Q: The target is the Obg domain of the GTPase Obg from Methylorubrum extorquens.

Target sequence: MKFLDEAKVYVRSGDGGPGCVSFRREKFIEFGGPNGGDGGRGGDVWIECVQGLNTLIDYRYRQHFKAKKGEHGMGSNCHGAKGDDAVLQVPAGTQVFAEDGETLIADMTEVGQRVRLAKGGNGGFGNAYFTTSTNRAPRHANPGLEGQEMWLILRLKLI

Starting binder sequence: DLEDIYDKIFELALEIVKELFKKGYYDVNIWPTMTKYKKNLYLVTLTVKASYKEGGKTKTKNMEYKEFLEEN

This is the structural model for those sequences.
């Protein structure tokens, strides 16, 4: 198969935001109950087939695509917002390969087709996370999970 | 595994909250982040935001605590 155009791109999904450690302040008690909310999930990186593009020329000028980190958790059981996604727009006929240039990851054939290239990291749990009649308040907040990163090769097929 | 690190993070956070409550702070929020420094050793940063009153007005103070924690 022959290709009309080729570009190498770097994609990185967003990290999850940290959970919050927070406690209610209560009279006559050193600590009130835990009320820290979860961190938000990191944004994903998507590729989308769109109308009106005929080349991969934009990828000669911008080769790095990063989704946003999830926001941190807050007190009073407030969860952090999910990070914004990043989207790569390509013409129909674009194939996505791993960095090896041989492993096909996605084949973009129809306008409106979307494929997730990198998943954002999970947000960290706040200390208000999950309490049952048999459990004490959660003892942990964690910092959230890292997103994914990779180099990819985009190839536009000949018509 | 990382549960020991998480337990140590929580103990540090509790100590910070206790100190700030004694000083009259309220609405204390703590966010851990960590970076693997080497095998079994992590740099943990605790980002803190707390409220206090000064002249009848609510103000906030931001603080940062760093600690190396060993996984064991």
């Amino acid at each position: 198969m022959k290709f009309l155009d080729e570009a190498k791109v770097y994609v990185r999904s967003g990290d999850g935001g940290p959970g919050c450690v927070s406690f209610r302040r209560e009279k006559f008690i050193e600590f009130g109950g835990p009320n820290g909310g979860d961190g938000g999930r990191g944004g994903d990186v998507w590729i989308e087939c769109v109308q009106g593009l005929n080349t991969l020329i934009d990828y000669r000028y911008r080769q790095h695509f990063k989704a946003k980190k999830g926001e941190h958790g807050m007190g009073s059981n407030c969860h952090g917002a999910k990070g914004d996604d990043a989207v790569l727009q390509v013409p129909a006929g674009t194939q996505v390969f791993a960095e090896d240039g041989e492993t096909l990851i996605a084949d973009m054939t129809e306008v409106g087709q979307r494929v997730r290239l990198a998943k954002g990291g999970n947000g960290g749990f706040g200390n208000a996370y999950f309490t049952t009649s048999t459990n004490r308040a959660p003892r942990h907040a964690n910092p959230g999970l890292e997103g994914q990163e990779m180099w990819l090769i985009l190839r536009l097929k000949l018509i | 595994d990382l549960e020991d690190i998480y337990d140590k993070i929580f103990e540090l956070a509790l100590e910070i909250v206790k100190e700030l409550f004694k000083k009259g702070y309220y609405d204390v929020n703590i966010w851990p982040t960590m970076t693997k420094y080497k095998k079994n050793l992590y740099l943990v940063t605790l980002t803190v935001k707390a409220s206090y009153k000064e002249g009848g007005k609510t103000k906030t103070k931001n603080m940062e605590y760093k600690e190396f924690l060993e996984e064991n």

A: Every complex discussed here is a computed model, and every binding outcome is predicted rather than measured.

Q: What happens on changing the binder's phenylalanine 21 to tryptophan and tryptophan 31 to serine?

A: The mutant is predicted to bind more weakly, so the starting sequence remains the working design. Binder Phe21, in the helix, originally rests against target Arg25 and Phe31, while binder Trp31, in the strand, covers target Pro18, Cys20 and His72. The mutant cannot be placed reliably, so its contacts are unknown.

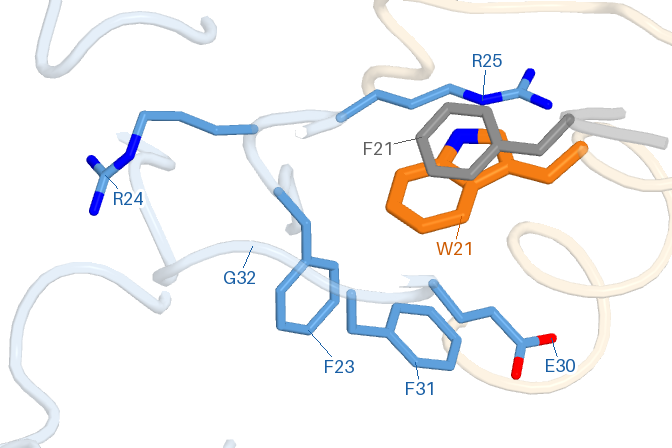
Phenylalanine 21 to tryptophan near target Phe23, Arg25 and Phe31, with the old side chain gray, the new one orange and target residues blue. Dashes in these pictures mark polar contacts in a single prediction; the text follows the consensus of the predictions, so the two can differ.

Q: What about phenylalanine 10 to aspartate, asparagine 29 to aspartate, isoleucine 30 to tyrosine and methionine 34 to glutamate?

A: This combination is predicted to bind far worse and is dropped. Binder Phe10 normally meets target Phe23 and Arg139, and binder Met34 meets target Pro143. No dependable complex emerges, but burying carboxylates at these packing sites is probably costly.

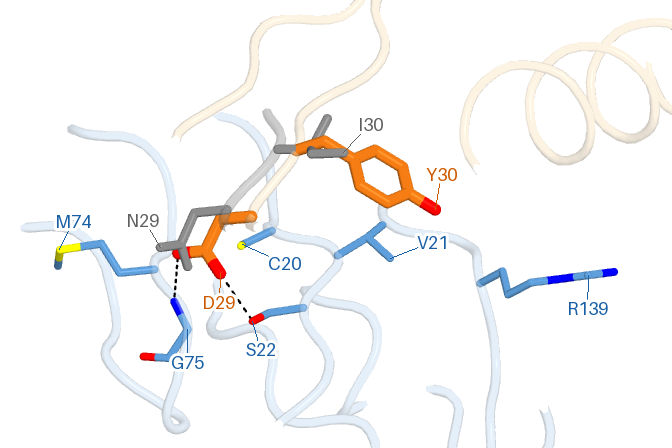
Asparagine 29 to aspartate and isoleucine 30 to tyrosine, near target Cys20, Val21 and Ser22.

Q: And phenylalanine 10 to threonine, glycine 24 to tryptophan, asparagine 29 to phenylalanine and tryptophan 31 to aspartate?

A: Much weaker binding is predicted, so none is kept. In the working design, Asn29 hydrogen-bonds to target Ser22 and Gly75, and Trp31 to target His72 and Gly73. Those bonds and some aromatic packing may be lost, though the mutant's position is uncertain.

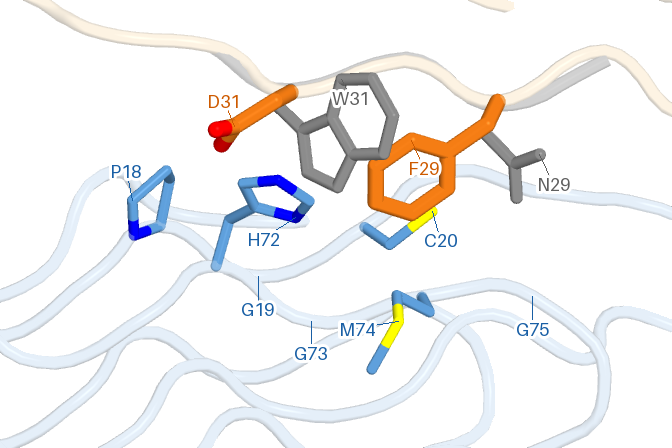
Tryptophan 31 to aspartate and asparagine 29 to phenylalanine, overlaid on the earlier design's pose near target Cys20, His72 and Gly75.

Q: How does tyrosine 6 to histidine fare with proline 32 to alanine?

A: The pair is predicted to bind worse and is set aside. Binder Tyr6 and Pro32 both lie against target Asn142, with the tyrosine also reaching Pro143. Smaller side chains may cover that loop less well, but there is no trustworthy model to confirm it.

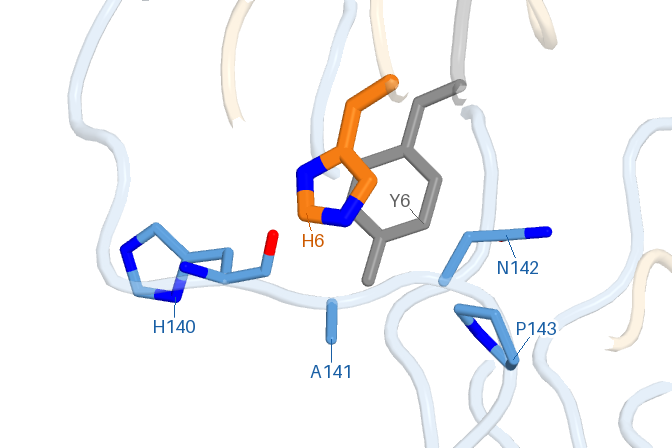
Tyrosine 6 to histidine beside target His140 through Pro143.

Q: What about lysine 18 to arginine and tyrosine 26 to arginine?

A: Predicted binding is about the same, and the working design stands. Binder Arg18 preserves the lysine's positive charge and its salt bridge to target Glu30. Binder Arg26 only grazes target Arg25, where the tyrosine packs, suggesting that this packing is dispensable.

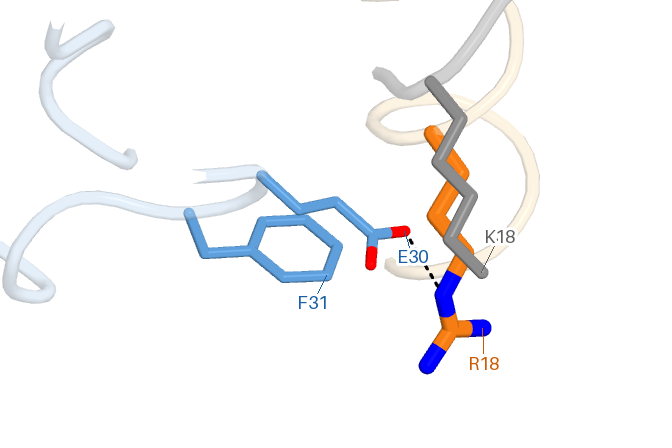
Lysine 18 to arginine beside target Glu30 and Phe31.

Q: And leucine 14 to tryptophan with tryptophan 31 to valine?

A: This mutant is predicted to bind more weakly and is not retained. Its arrangement on the target is unresolved. Binder Leu14 sits against target Phe23 and Phe31, where tryptophan might crowd, and valine lacks both the broad ring and the hydrogen-bond donor of binder Trp31.

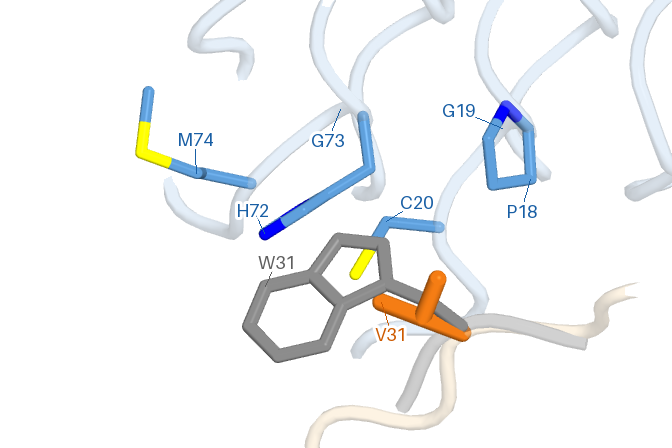
Tryptophan 31 to valine near target Pro18, Cys20 and His72.

Q: What comes of glutamate 3 to tryptophan and isoleucine 30 to valine?

A: The mutant is predicted to bind about equally well, and neither mutation is adopted. Binder Glu3 hardly reaches target His140, whereas Trp3 contacts target Ala137. Binder Val30, β-branched like isoleucine, keeps the backbone pairing with target Val21. Binder Phe21 loses its hydrogen bond to target Arg25, perhaps offsetting any gain.

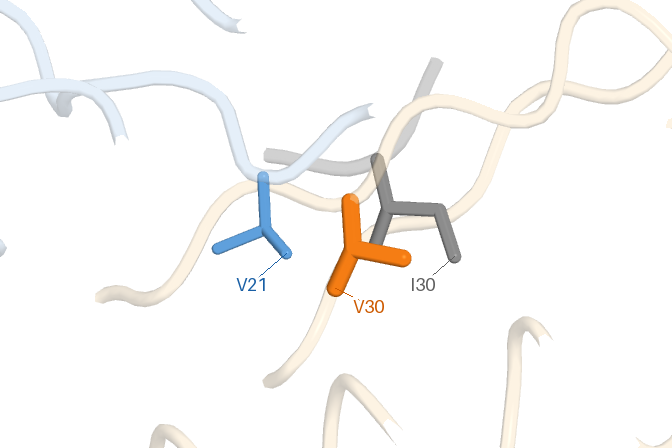
Isoleucine 30 to valine beside target Val21.

Q: How about aspartate 7 to glycine and tryptophan 31 to glutamine?

A: Weaker binding is predicted, so both are dropped. Glycine removes the binder side chain that hydrogen-bonds to target His140 and may loosen the helix. Glutamine can donate hydrogen bonds but offers no aromatic face. Without a reliable complex, either explanation is tentative.

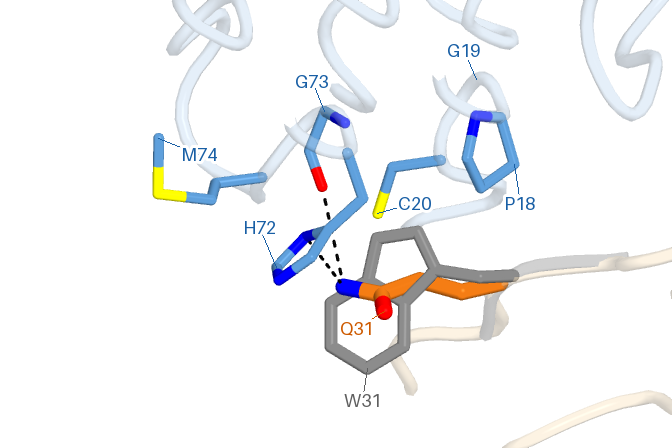
Tryptophan 31 to glutamine near target Cys20, His72 and Gly73.

Q: And phenylalanine 10 to tryptophan with asparagine 29 to glutamate?

A: This mutant is predicted to bind more tightly and becomes the working design. Binder Trp10 keeps the contact with target Phe23 and trades Arg139 for Val21, Asn127 and His140, so the larger ring may fill the site better. Binder Glu29 retains target Cys20 and Gly75 but loses the bond to Ser22. Nearby, binder Asp27 gains a salt bridge to target Arg24. Neither mutation can be credited alone.

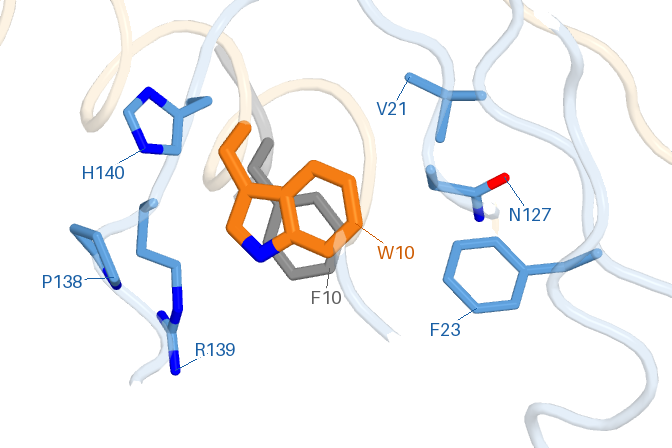
Phenylalanine 10 to tryptophan among target Val21, Phe23, Asn127 and His140.

Q: What about glutamate 29 to leucine and isoleucine 30 to glutamine?

A: They are predicted to bind worse together and are not kept. Binder Leu29 still touches target Cys20 but cannot hydrogen-bond to the Gly75 backbone. Binder Gln30 keeps its backbone pairing with target Val21, while binder Trp10 and Phe21 lose some packing. A polar side chain may suit position 30 poorly.

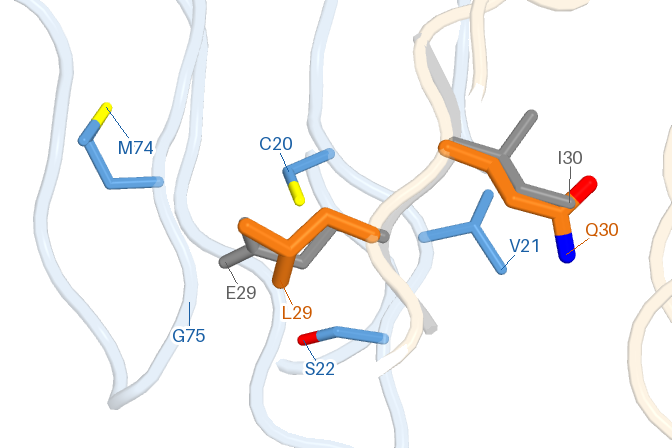
Glutamate 29 to leucine and isoleucine 30 to glutamine, near target Cys20, Val21 and Gly75.

Q: How do aspartate 27 to leucine and methionine 34 to glutamate fare?

A: The prediction is much weaker binding, leaving the working design unchanged. Leucine cannot form the salt bridge to target Arg24, and glutamate would bring charge to target Pro143. Both are plausible costs, although the modelling settles on no clear placement.

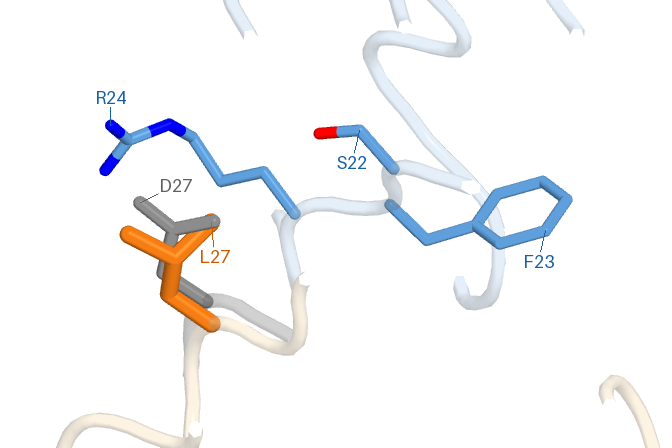
Aspartate 27 to leucine, overlaid on the earlier design's pose beside target Ser22, Phe23 and Arg24.

Q: And tyrosine 26 to tryptophan with tryptophan 31 to alanine?

A: This pair is predicted to bind far worse and is discarded, with no credible bound structure. Binder Tyr26 bonds to target Arg25 through its backbone, which tryptophan could also do. Stripping the ring from target Cys20 and His72 therefore seems the likelier cause.

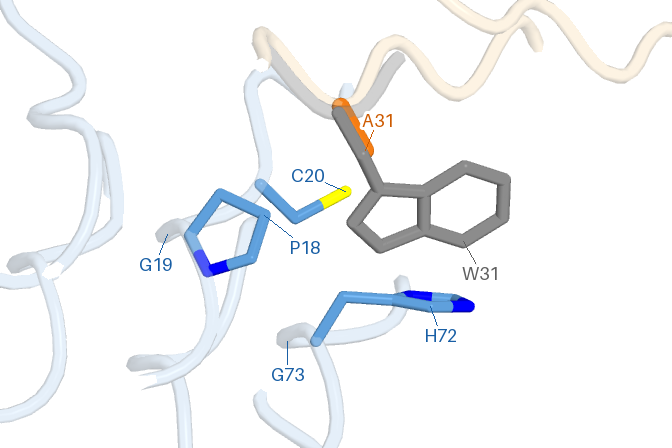
Tryptophan 31 to alanine near target Cys20, His72 and Gly73.

Q: What about isoleucine 9 to phenylalanine and phenylalanine 21 to glutamate?

A: Far weaker binding is predicted, and neither carries forward. Binder Ile9 only brushes target Ala141, but binder Phe21 lies across target Phe23, Arg24 and Arg25. The new geometry is uncertain, though an acid may be a poor substitute for that ring even beside arginines.

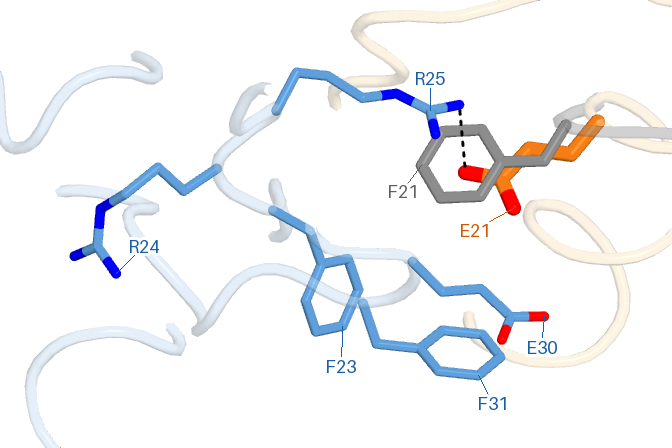
Phenylalanine 21 to glutamate near target Phe23, Arg24 and Arg25.

Q: What follows from aspartate 4 to glycine, isoleucine 9 to valine, alanine 13 to isoleucine and valine 28 to leucine?

A: The mutant is predicted to bind better, and all four enter the working design. Binder Val9 now packs against target Ala141, and binder Ile13 reaches target Phe23, whereas the alanine touches Val21. Binder Leu28 keeps the backbone pairing with target Phe23, and position 4 still makes no lasting contact. Binder Ile30 gains packing against target Phe23, and binder Pro32 a backbone bond to target Gly144, although binder Tyr26 and Glu29 lose hydrogen bonds. Fuller hydrophobic packing may explain the net gain.

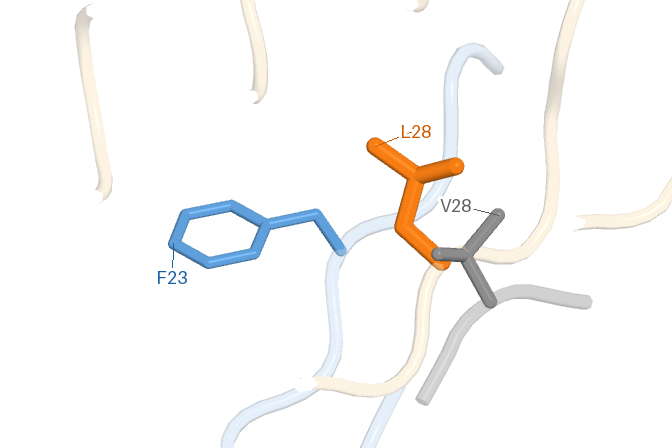
Valine 28 to leucine beside target Phe23.

Q: And tyrosine 26 to tryptophan, tryptophan 31 to arginine, proline 32 to leucine and methionine 34 to leucine?

A: This set is predicted to bind much more weakly and is dropped. Binder Tyr26 is now marginal, but Trp31, Pro32 and Met34 together contact target Cys20, Val21, His72 and Pro143 through Leu145. Replacing them probably disrupts the strand's fit, though the new contacts cannot be established.

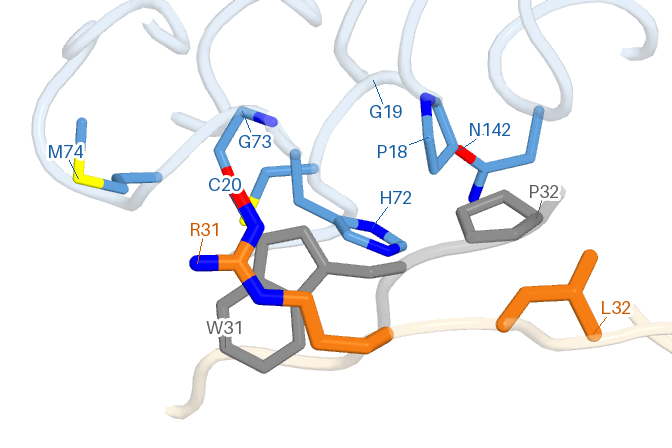
Tryptophan 31 to arginine and proline 32 to leucine, near target Cys20, His72 and Asn142.

Q: How about tyrosine 6 to phenylalanine and threonine 35 to lysine?

A: Tighter binding is predicted, making this the working design. Binder Phe6 keeps the tyrosine's contacts with target His140 through Pro143, so the hydroxyl appears unnecessary. Binder Lys35, like the threonine, touches target Glu146 and may add charge attraction, though no salt bridge appears. Binder Val17 gains contact with target Ile29, while binder Asp7 loses its bond to target His140. These shifts do not clearly explain the gain.

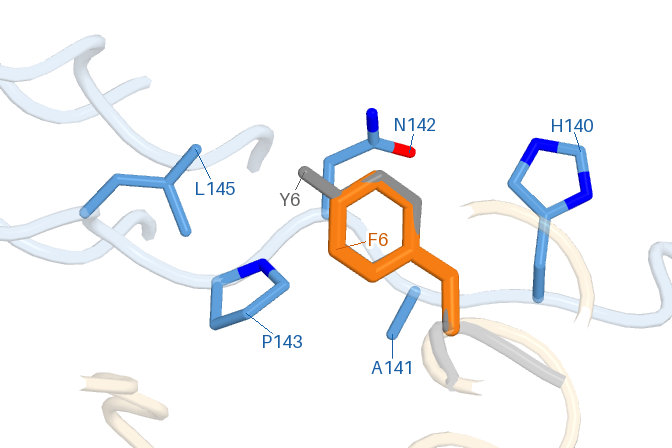
Tyrosine 6 to phenylalanine beside target His140 through Pro143.

Q: What about phenylalanine 21 to leucine and lysine 36 to asparagine?

A: The mutant is predicted to bind far worse and is rejected. Binder Asn36 preserves the backbone hydrogen bond to target Glu146. Binder Leu21, however, merely skims target Arg25 and Glu26, giving up the ring's packing against Phe23, Arg24, Arg25 and Ile29. Binder Phe6 also loses target His140 and Ala141. The missing ring looks the likelier cause.

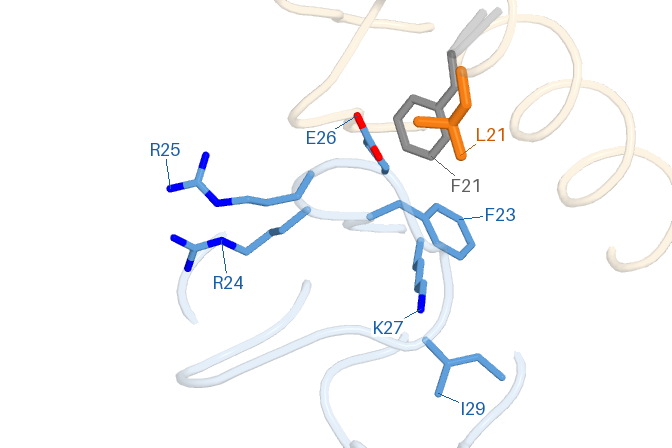
Phenylalanine 21 to leucine near target Phe23, Arg25 and Ile29.

Q: And aspartate 7 to glutamate, tryptophan 10 to phenylalanine, phenylalanine 21 to leucine and proline 32 to aspartate?

A: Much worse binding is predicted, so the working design stays. Phenylalanine cannot reproduce the hydrogen bond from binder Trp10 to the backbone of target Pro138, binder position 21 again loses its ring, and aspartate would put charge against target Val21 and Pro143. With no convincing complex, their shares remain unclear.

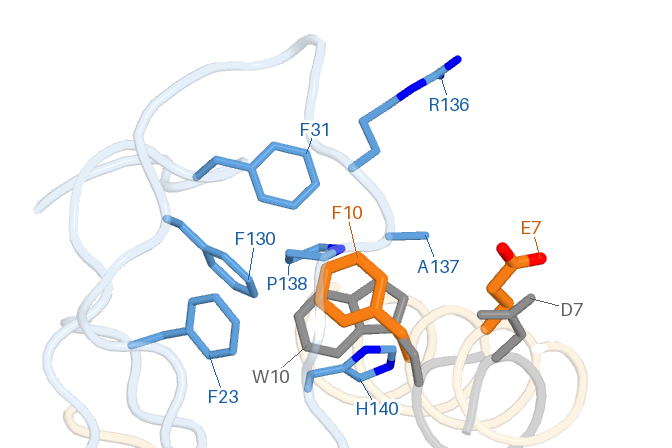
Tryptophan 10 to phenylalanine and aspartate 7 to glutamate, near target Phe23, Pro138 and His140.

Q: Which design is best overall?

A: The current working design, which is predicted to bind far more tightly than the start and has a confidently modelled interface. It carries Gly4, Phe6, Val9, Trp10, Ile13, Leu28, Glu29 and Lys35.

Final sequence: DLEGIFDKVWELILEIVKELFKKGYYDLEIWPTMKKYKKNLYLVTLTVKASYKEGGKTKTKNMEYKEFLEEN

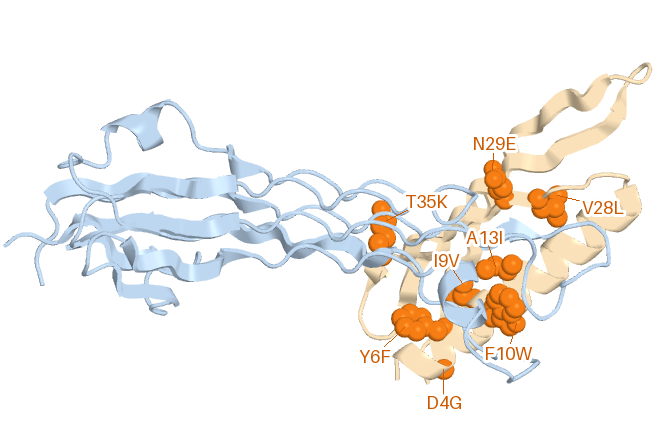
The whole final complex, with the target pale blue, the binder pale orange and side chains that differ from the start as orange spheres.

Q: What does this target want from a binder?

A: The predictions favor a hydrophobic helix face beside a strand that pairs with the target's backbone. On the helix, they favor phenylalanine at 6 against target His140 through Pro143, tryptophan at 10 between target Phe23 and the Pro138 loop, and phenylalanine at 21 against target Arg25. Aliphatic side chains at binder 13, 14 and 17 complete the cover over target Phe23.

Along the strand, binder positions 28 and 30 pair with target Phe23 and Val21 and appear to suit branched nonpolar residues. The favored strand also has tryptophan at 31 against target Pro18, Cys20 and His72, then proline at 32 and methionine at 34 against target Pro143. Binder positions 3, 18 and 26 seem more tolerant.

Because the mutations come in groups, these preferences are inferences. Still, every mutant replacing binder Phe21, Trp31, Pro32 or Met34 is predicted to bind worse. The predictions favor keeping those residues and avoiding smaller or acidic side chains where the binder's rings pack against the target.